A phenylalanine on a helix otherwise rich in polar side chains marks this site on the target, a C40 family peptidase from Leptotrichia. Neighboring loops and strands complete the surface. The binder is a 121-residue nanobody, numbered sequentially rather than by an antibody scheme. All structures and binding outcomes here are computed predictions, not measurements.

Target sequence: MTSSGAASTAVRDQIISFAQTKLGSPYVWGATGPNTFDCSGFVGYVFKKAANVSLPRVSSSQATFKPRISSMNMTKGDLVFFETTGKGRISHVGIYMGNRQFIHASSGSRRVTVSSLDSNFYNKTFRWAINPFSS

Starting nanobody: QVQLVESGGGLVQAGGSLRLSCAASGFTGSIEAWAWYRQAPGKEREWVAAIVPSSGLIRYADSVKGRFTISRDNAKNTVYLQMNSLKPEDTAVYYCNVLILYSNGNYETYWGQGTQVTVSA

Predicted starting complex, target first:
Amino acid sequence: MTSSGAASTAVRDQIISFAQTKLGSPYVWGATGPNTFDCSGFVGYVFKKAANVSLPRVSSSQATFKPRISSMNMTKGDLVFFETTGKGRISHVGIYMGNRQFIHASSGSRRVTVSSLDSNFYNKTFRWAINPFSS
Amino acid sequence: QVQLVESGGGLVQAGGSLRLSCAASGFTGSIEAWAWYRQAPGKEREWVAAIVPSSGLIRYADSVKGRFTISRDNAKNTVYLQMNSLKPEDTAVYYCNVLILYSNGNYETYWGQGTQVTVSA
């Protein structure tokens, strides 16, 4: 784990590469790995396994444990957050891969997959990002 | 030292095909994931495709789905990207990426040097 709130490019690449080993894993509400996941459980598992970083368990807590950043300032390995239920609170999270792509455990797709921030659904539901390594 | 060597890039007219290869050597662990990325001038590097050796699972970015095919040869530690129906928008440097798991339980990721693909109108 890097000090000072910035992670090397290598650690961020490692997180993304490790996340890809879970592509296709089933979405199961409440699951935290190693073989099934909900959205925040997937992100927590990946960060713990690939970078030895512990994140809060639920997406709403993951969305507030560091300062918010806008989509204009995201870099690969940052967390991206969405409000997908219409109830006004963060309900979904993924790992940003760069170029407006993110990897996540999707209840809609019922599995870990890669989606685009430019799709209608995710463009409308996106709220903010977090650099999980910031100080 | 781990080496990833991409090959197969070049200049091709729109509608044409190329096959990229990436050979990995110099490691003692197991390959856990292969991916192809590409980077066009002035743009961020974007994910294109991935293959997970243990499950055989394959995924593609929407922009290449139906035109590109990722495959692998375990005996040669090589991943391929067959690119058909190429468009000028596919012009980029293509990079392979590999995640390796070592016996001590550590993961490491590695990048190749890249191979240029240029698609003329």

Initially, the binder's CDR3 lies along the helix from target D13 to the phenylalanine, F18, while CDR2 meets target T21, L23 and G24. The framework touches both the helix and the region around target N99. Each variant is made from, and compared with, the working design, meaning the best so far.

## Variant 1: S55K and N106R

The predicted affinity conferred by S55K and N106R exceeds that of the starting design. In CDR2, S55 has no stable contact, whereas the longer lysine hydrogen-bonds to target S25 and the backbone of T21 and L23. Its amine plausibly suits the carbonyls exposed where the helix ends. Framework E44 and W47 also gain hydrogen bonds to target Y96 and Q20, respectively. CDR3 position 106 stays disengaged, so K55 is the likelier contributor, though it is not tested alone. Both mutations are kept.

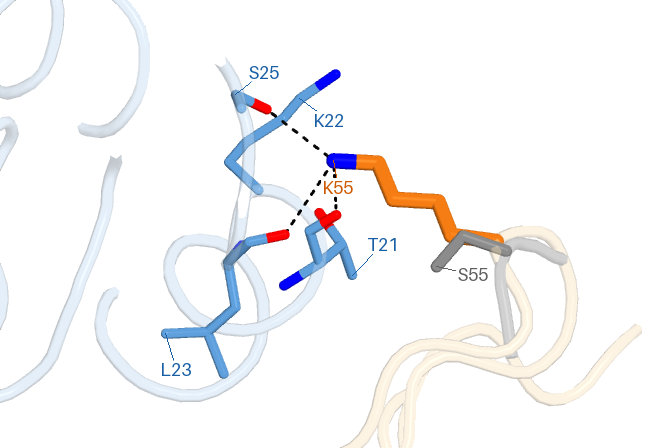
S55K near target T21, K22, L23 and S25, with the old side chain gray, the new one orange and target residues blue. Only one of the repeated predictions is pictured each time, with dashes for its possible hydrogen bonds; the description keeps to bonds found in a majority of the models.

## Variant 2: T109K

With T109K in place, the binder is predicted to fall far short of the working design. T109 in CDR3 rests against target D13 and Q14 and hydrogen-bonds to S17. The variant cannot be placed reliably on the target, so its contacts are unknown. Lysine may fit this spot poorly despite the nearby acid. T109 stays.

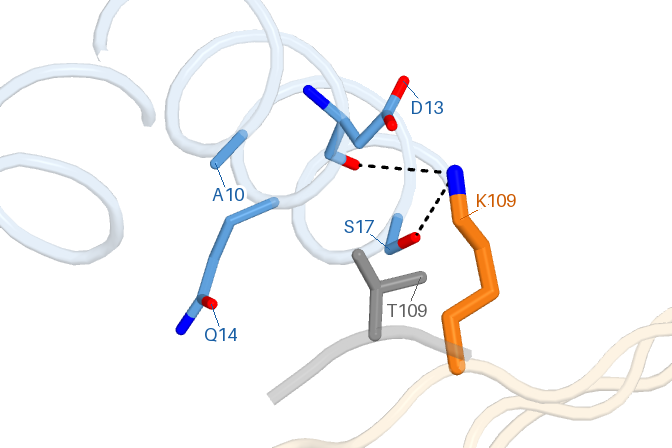
T109K near target A10, D13, Q14 and S17.

## Variant 3: V52I

The binder is changed by V52I, and modelled binding improves. Valine at this CDR2 position touches target T21, while isoleucine reaches Q20 as well. The extra carbon probably fills space against the nonpolar parts of these side chains. The mutation is carried forward.

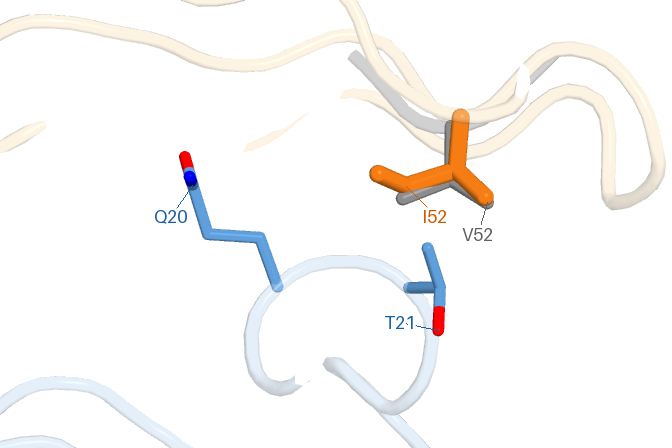
V52I beside target Q20 and T21.

## Variant 4: K55N and Y107H

For the variant with K55N and Y107H, the computed verdict is a greatly impaired binder. The shorter N55 loses the hydrogen bonds to target T21, L23 and S25. In CDR3, H107 keeps tyrosine's backbone hydrogen bond to target Q14 and its contact with F18, but no longer packs against Q14. Lost reach at position 55 is a plausible cause, although either mutation could contribute. New framework contacts with target N99 and Q101 do not compensate, and neither mutation is kept.

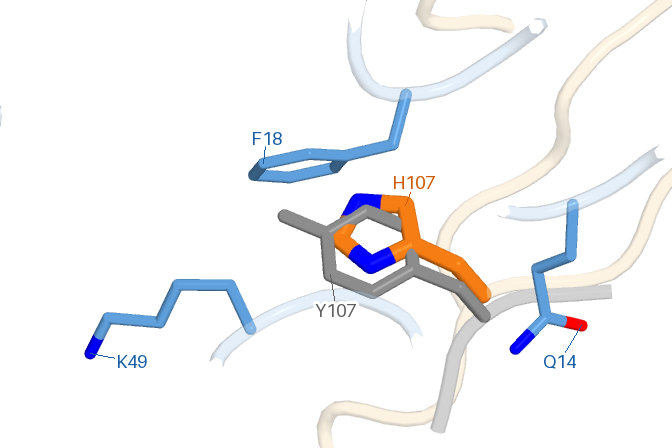
Y107H near target Q14, F18 and K49.

## Variant 5: A33V and N104S

Within the binder, A33V and N104S together greatly increase predicted affinity. A33 in CDR1 only grazes target S17 and T21, whereas valine sits against Q20 and T21. Binder I52 meanwhile trades target Q20 for L23. CDR3 position 104 makes no lasting contact in either form, which suggests, without proving, that fuller packing against the helix explains the gain. Both mutations join the working design.

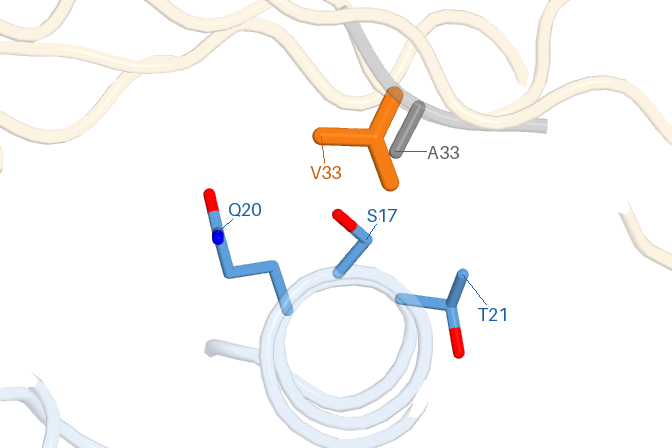
A33V beside target S17, Q20 and T21.

## Variant 6: Y107R

Y107R leaves the modelled interaction about as strong as before. Arginine preserves the backbone hydrogen bond to target Q14 and the packing on F18, probably because its long, flat-ended side chain can lie against a ring. Binder E32 gains contact with target T21, while binder T109 loses its packing on target D13 and its hydrogen bond to S17. Y107 is retained.

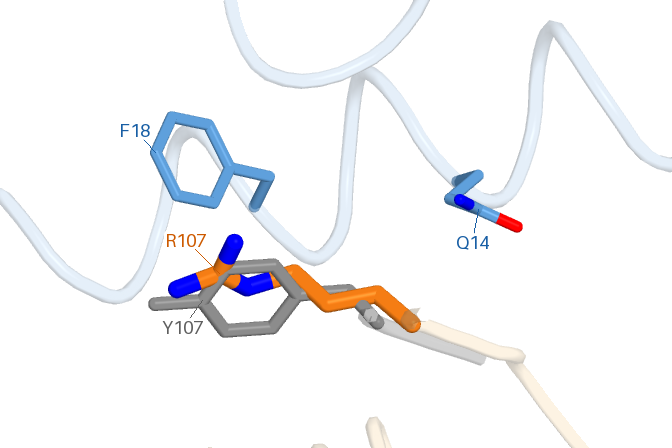
Y107R beside target Q14 and F18.

## Variant 7: P53I and Y107F

The expected affinity with P53I and Y107F roughly equals that of the working design. CDR2 position 53 has no persistent contact before or after. F107 keeps tyrosine's contacts and adds packing against target Q14, K49 and A50, so the hydroxyl seems dispensable. Neither mutation is adopted.

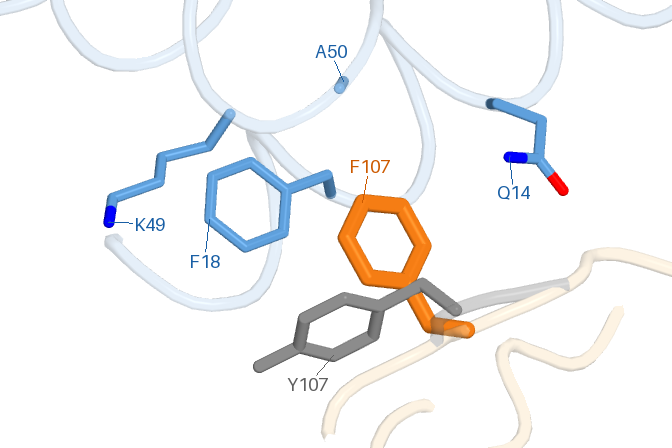
Y107F among target Q14, F18, K49 and A50.

## Variant 8: L99W and E108Y

With L99W and E108Y in CDR3, the binder is predicted to underperform the working design by a wide margin. Binder L99 lies against target S17 and F18, while E108 merely brushes target Q14. No dependable pose emerges for the variant. Tryptophan may be too bulky for leucine's place, but its effect cannot be separated from that of E108Y. Both are dropped.

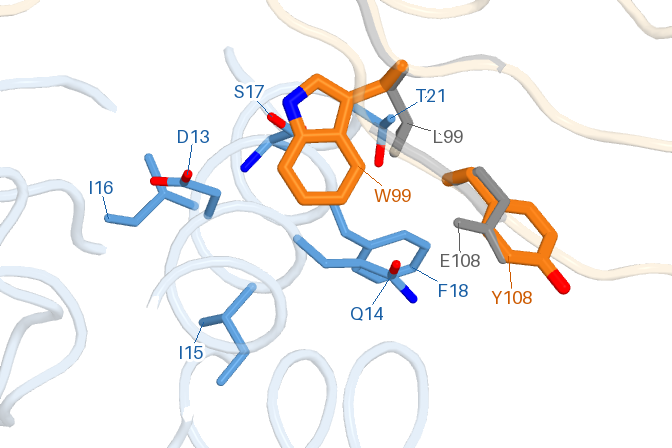
L99W and E108Y laid onto the earlier design's pose, near target D13, Q14, S17, F18 and T21.

## Variant 9: L57I

The binder receives L57I, with no net effect on computed binding. Either isomer at this CDR2 position makes hydrophobic contact with target L23. Binder K55 loses its hydrogen bond to the target L23 backbone, apparently at little cost. L57 remains.

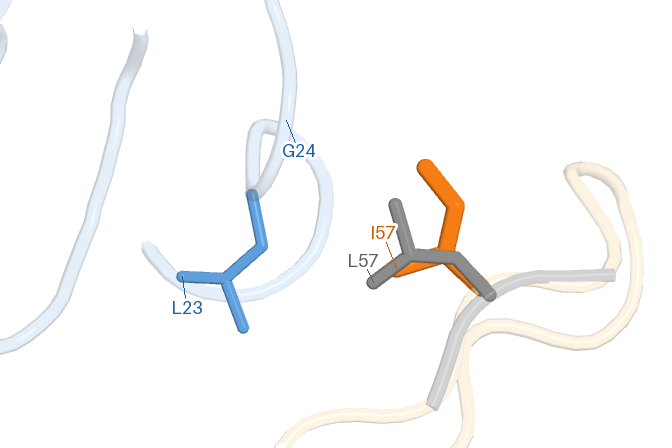
L57I beside target L23 and G24.

## Variant 10: Y107E

For Y107E, the prediction is a much weaker binder. Glutamate still touches target F18, loses the backbone hydrogen bond to Q14, and forms a salt bridge with target K22 and a hydrogen bond to Y45. These contacts belong to a different pose, so they do not simply add to the existing interface. A negative charge here may favor a poorer overall arrangement, and the mutation is discarded.

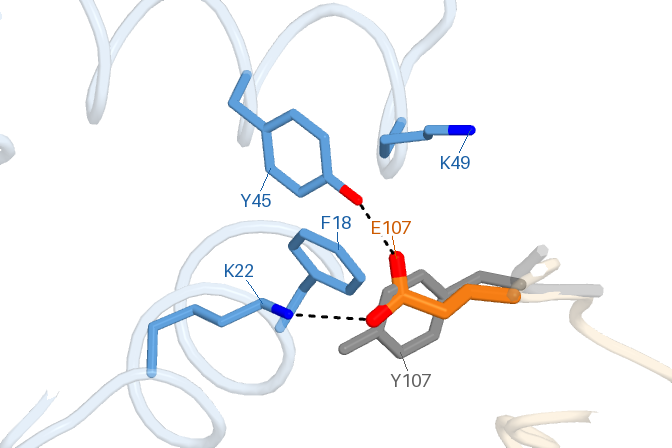
Y107E with the old binder laid onto the new pose, near target F18, K22, Y45 and K49.

## Variant 11: L57F and Y107G

Together, L57F and Y107G sharply decrease predicted affinity. F57 touches target G24 as well as L23, but binder K55 loses its hydrogen bonds to target L23 and S25, and binder E44 its packing on target Y96. G107 gives up target F18 and scarcely reaches Q14. Uncovering F18 and disturbing CDR2 could each contribute. Neither mutation is kept.

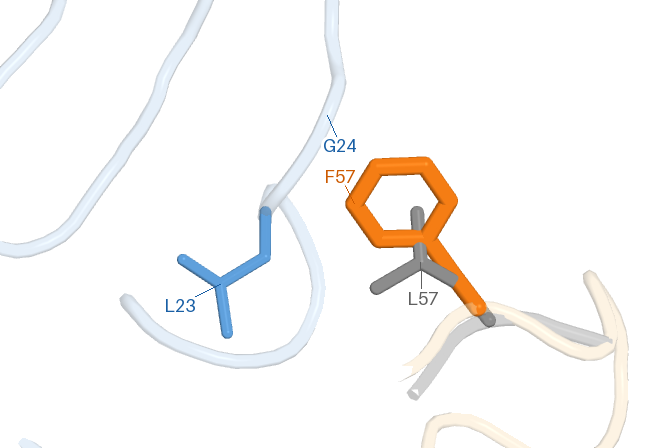
L57F beside target L23 and G24.

## Variant 12: K55R and T109F

The pairing of K55R and T109F weakens the modelled interaction. R55 still hydrogen-bonds to target L23 and S25, but not to T21. F109 extends its packing to target A10 but has no hydroxyl for S17, and binder E44 loses its packing on target Y96. The S17 bond also disappears in variant 6 without penalty, so its loss is unlikely to be the whole explanation. K55 and T109 stay.

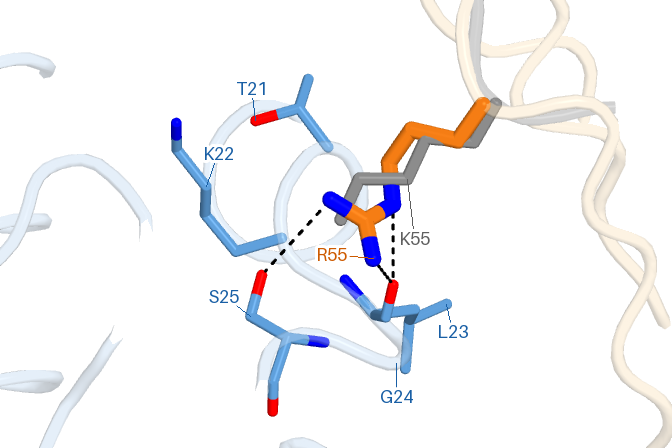
K55R near target T21, K22, L23, G24 and S25.

## Variant 13: E108L

The computed affinity conferred by E108L is about level with that of the working design. Both side chains only skim target Q14, which probably explains why exchanging an acid for a hydrophobe matters little. E108 is retained.

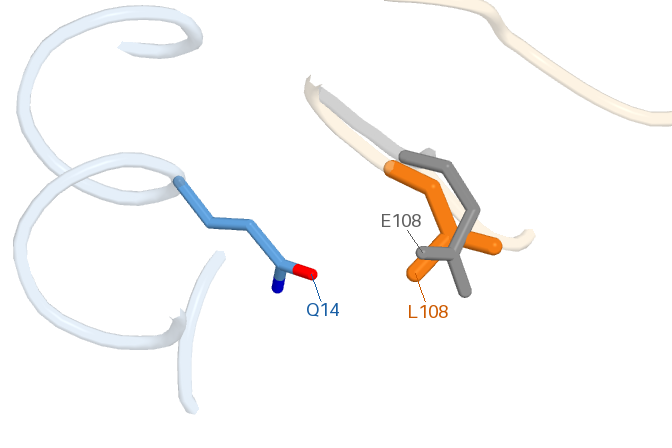
E108L near target Q14.

## Variant 14: N97H

With N97H in place, the binder is expected to roughly match the working design. N97 in CDR3 hydrogen-bonds to target S17, whereas histidine makes only glancing contact with D13 and S17. Also lost are binder I52's packing on target L23 and the hydrogen bonds from binder Y107 to target Q14 and binder T109 to target S17. The contacts do not explain why this is tolerated. N97 remains.

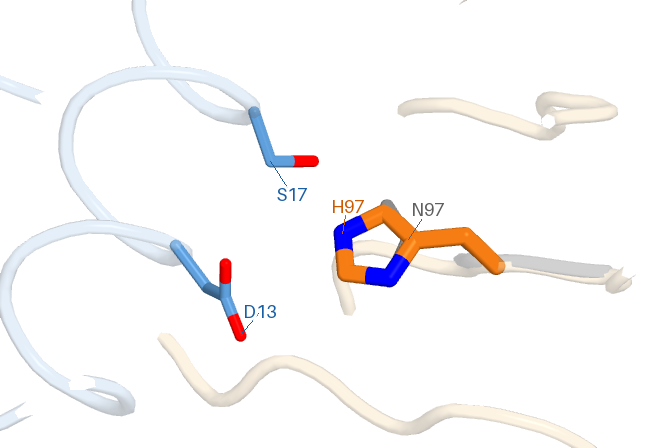
N97H near target D13 and S17.

## Variant 15: I52V and E108R

The binder is changed by I52V and E108R, and predicted binding is essentially unaltered. V52 keeps target T21 but loses L23, and R108 stays at the fringe of target Q14. Isoleucine's advantage in variant 3 may have faded now that binder V33 covers target Q20, although an offset from E108R cannot be excluded. Neither mutation is adopted.

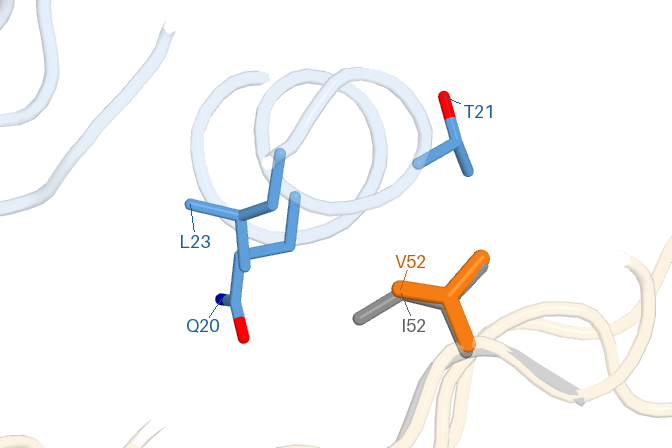
I52V near target Q20, T21 and L23.

## The final design

The best design is variant 5, carrying A33V, V52I, S55K, N104S and N106R. It is predicted to bind far better than the starting nanobody, and its interface is modelled with confidence.

Final sequence: QVQLVESGGGLVQAGGSLRLSCAASGFTGSIEVWAWYRQAPGKEREWVAAIIPSKGLIRYADSVKGRFTISRDNAKNTVYLQMNSLKPEDTAVYYCNVLILYSSGRYETYWGQGTQVTVSA

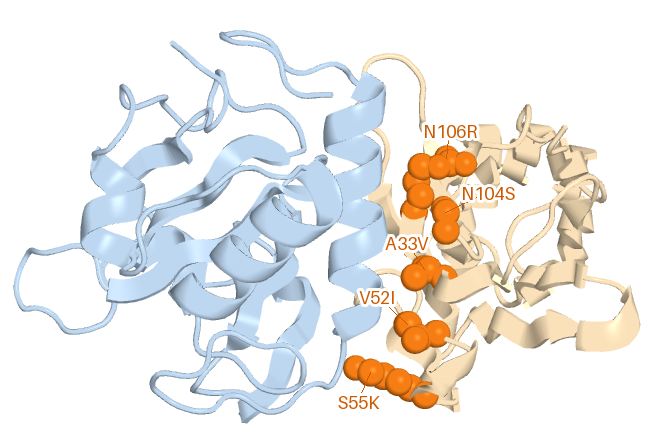
The final complex, with the target pale blue, the binder pale orange and side chains that differ from the start as orange spheres.

## What the target wants

The predictions favor compact hydrophobic side chains at binder positions 33, 52 and 57, covering target Q20, T21 and L23. Beside them, they favor a long hydrogen-bond donor, lysine, at position 55, reaching target S25 and the backbone at the helix end. In CDR3, they favor leucine at 99 against target S17 and F18, threonine at 109 against target D13 and Q14, and an aromatic residue or arginine at 107 over target F18. Position 108 accepts varied chemistry, and 97 tolerates histidine.

The modelled interface also includes framework contacts that no mutation tests directly. Binder Y37 and W47 hydrogen-bond to target Q20, W47 covers target M97 and V114, E44 and E46 meet target N99, and W111 engages target D13.

The predictions disfavor lysine at 109 and glutamate at 107. With less certainty, because the mutations come in pairs, they also argue against shortening residue 55, removing the side chain at 107, and placing bulky aromatics at 57, 99 or 109.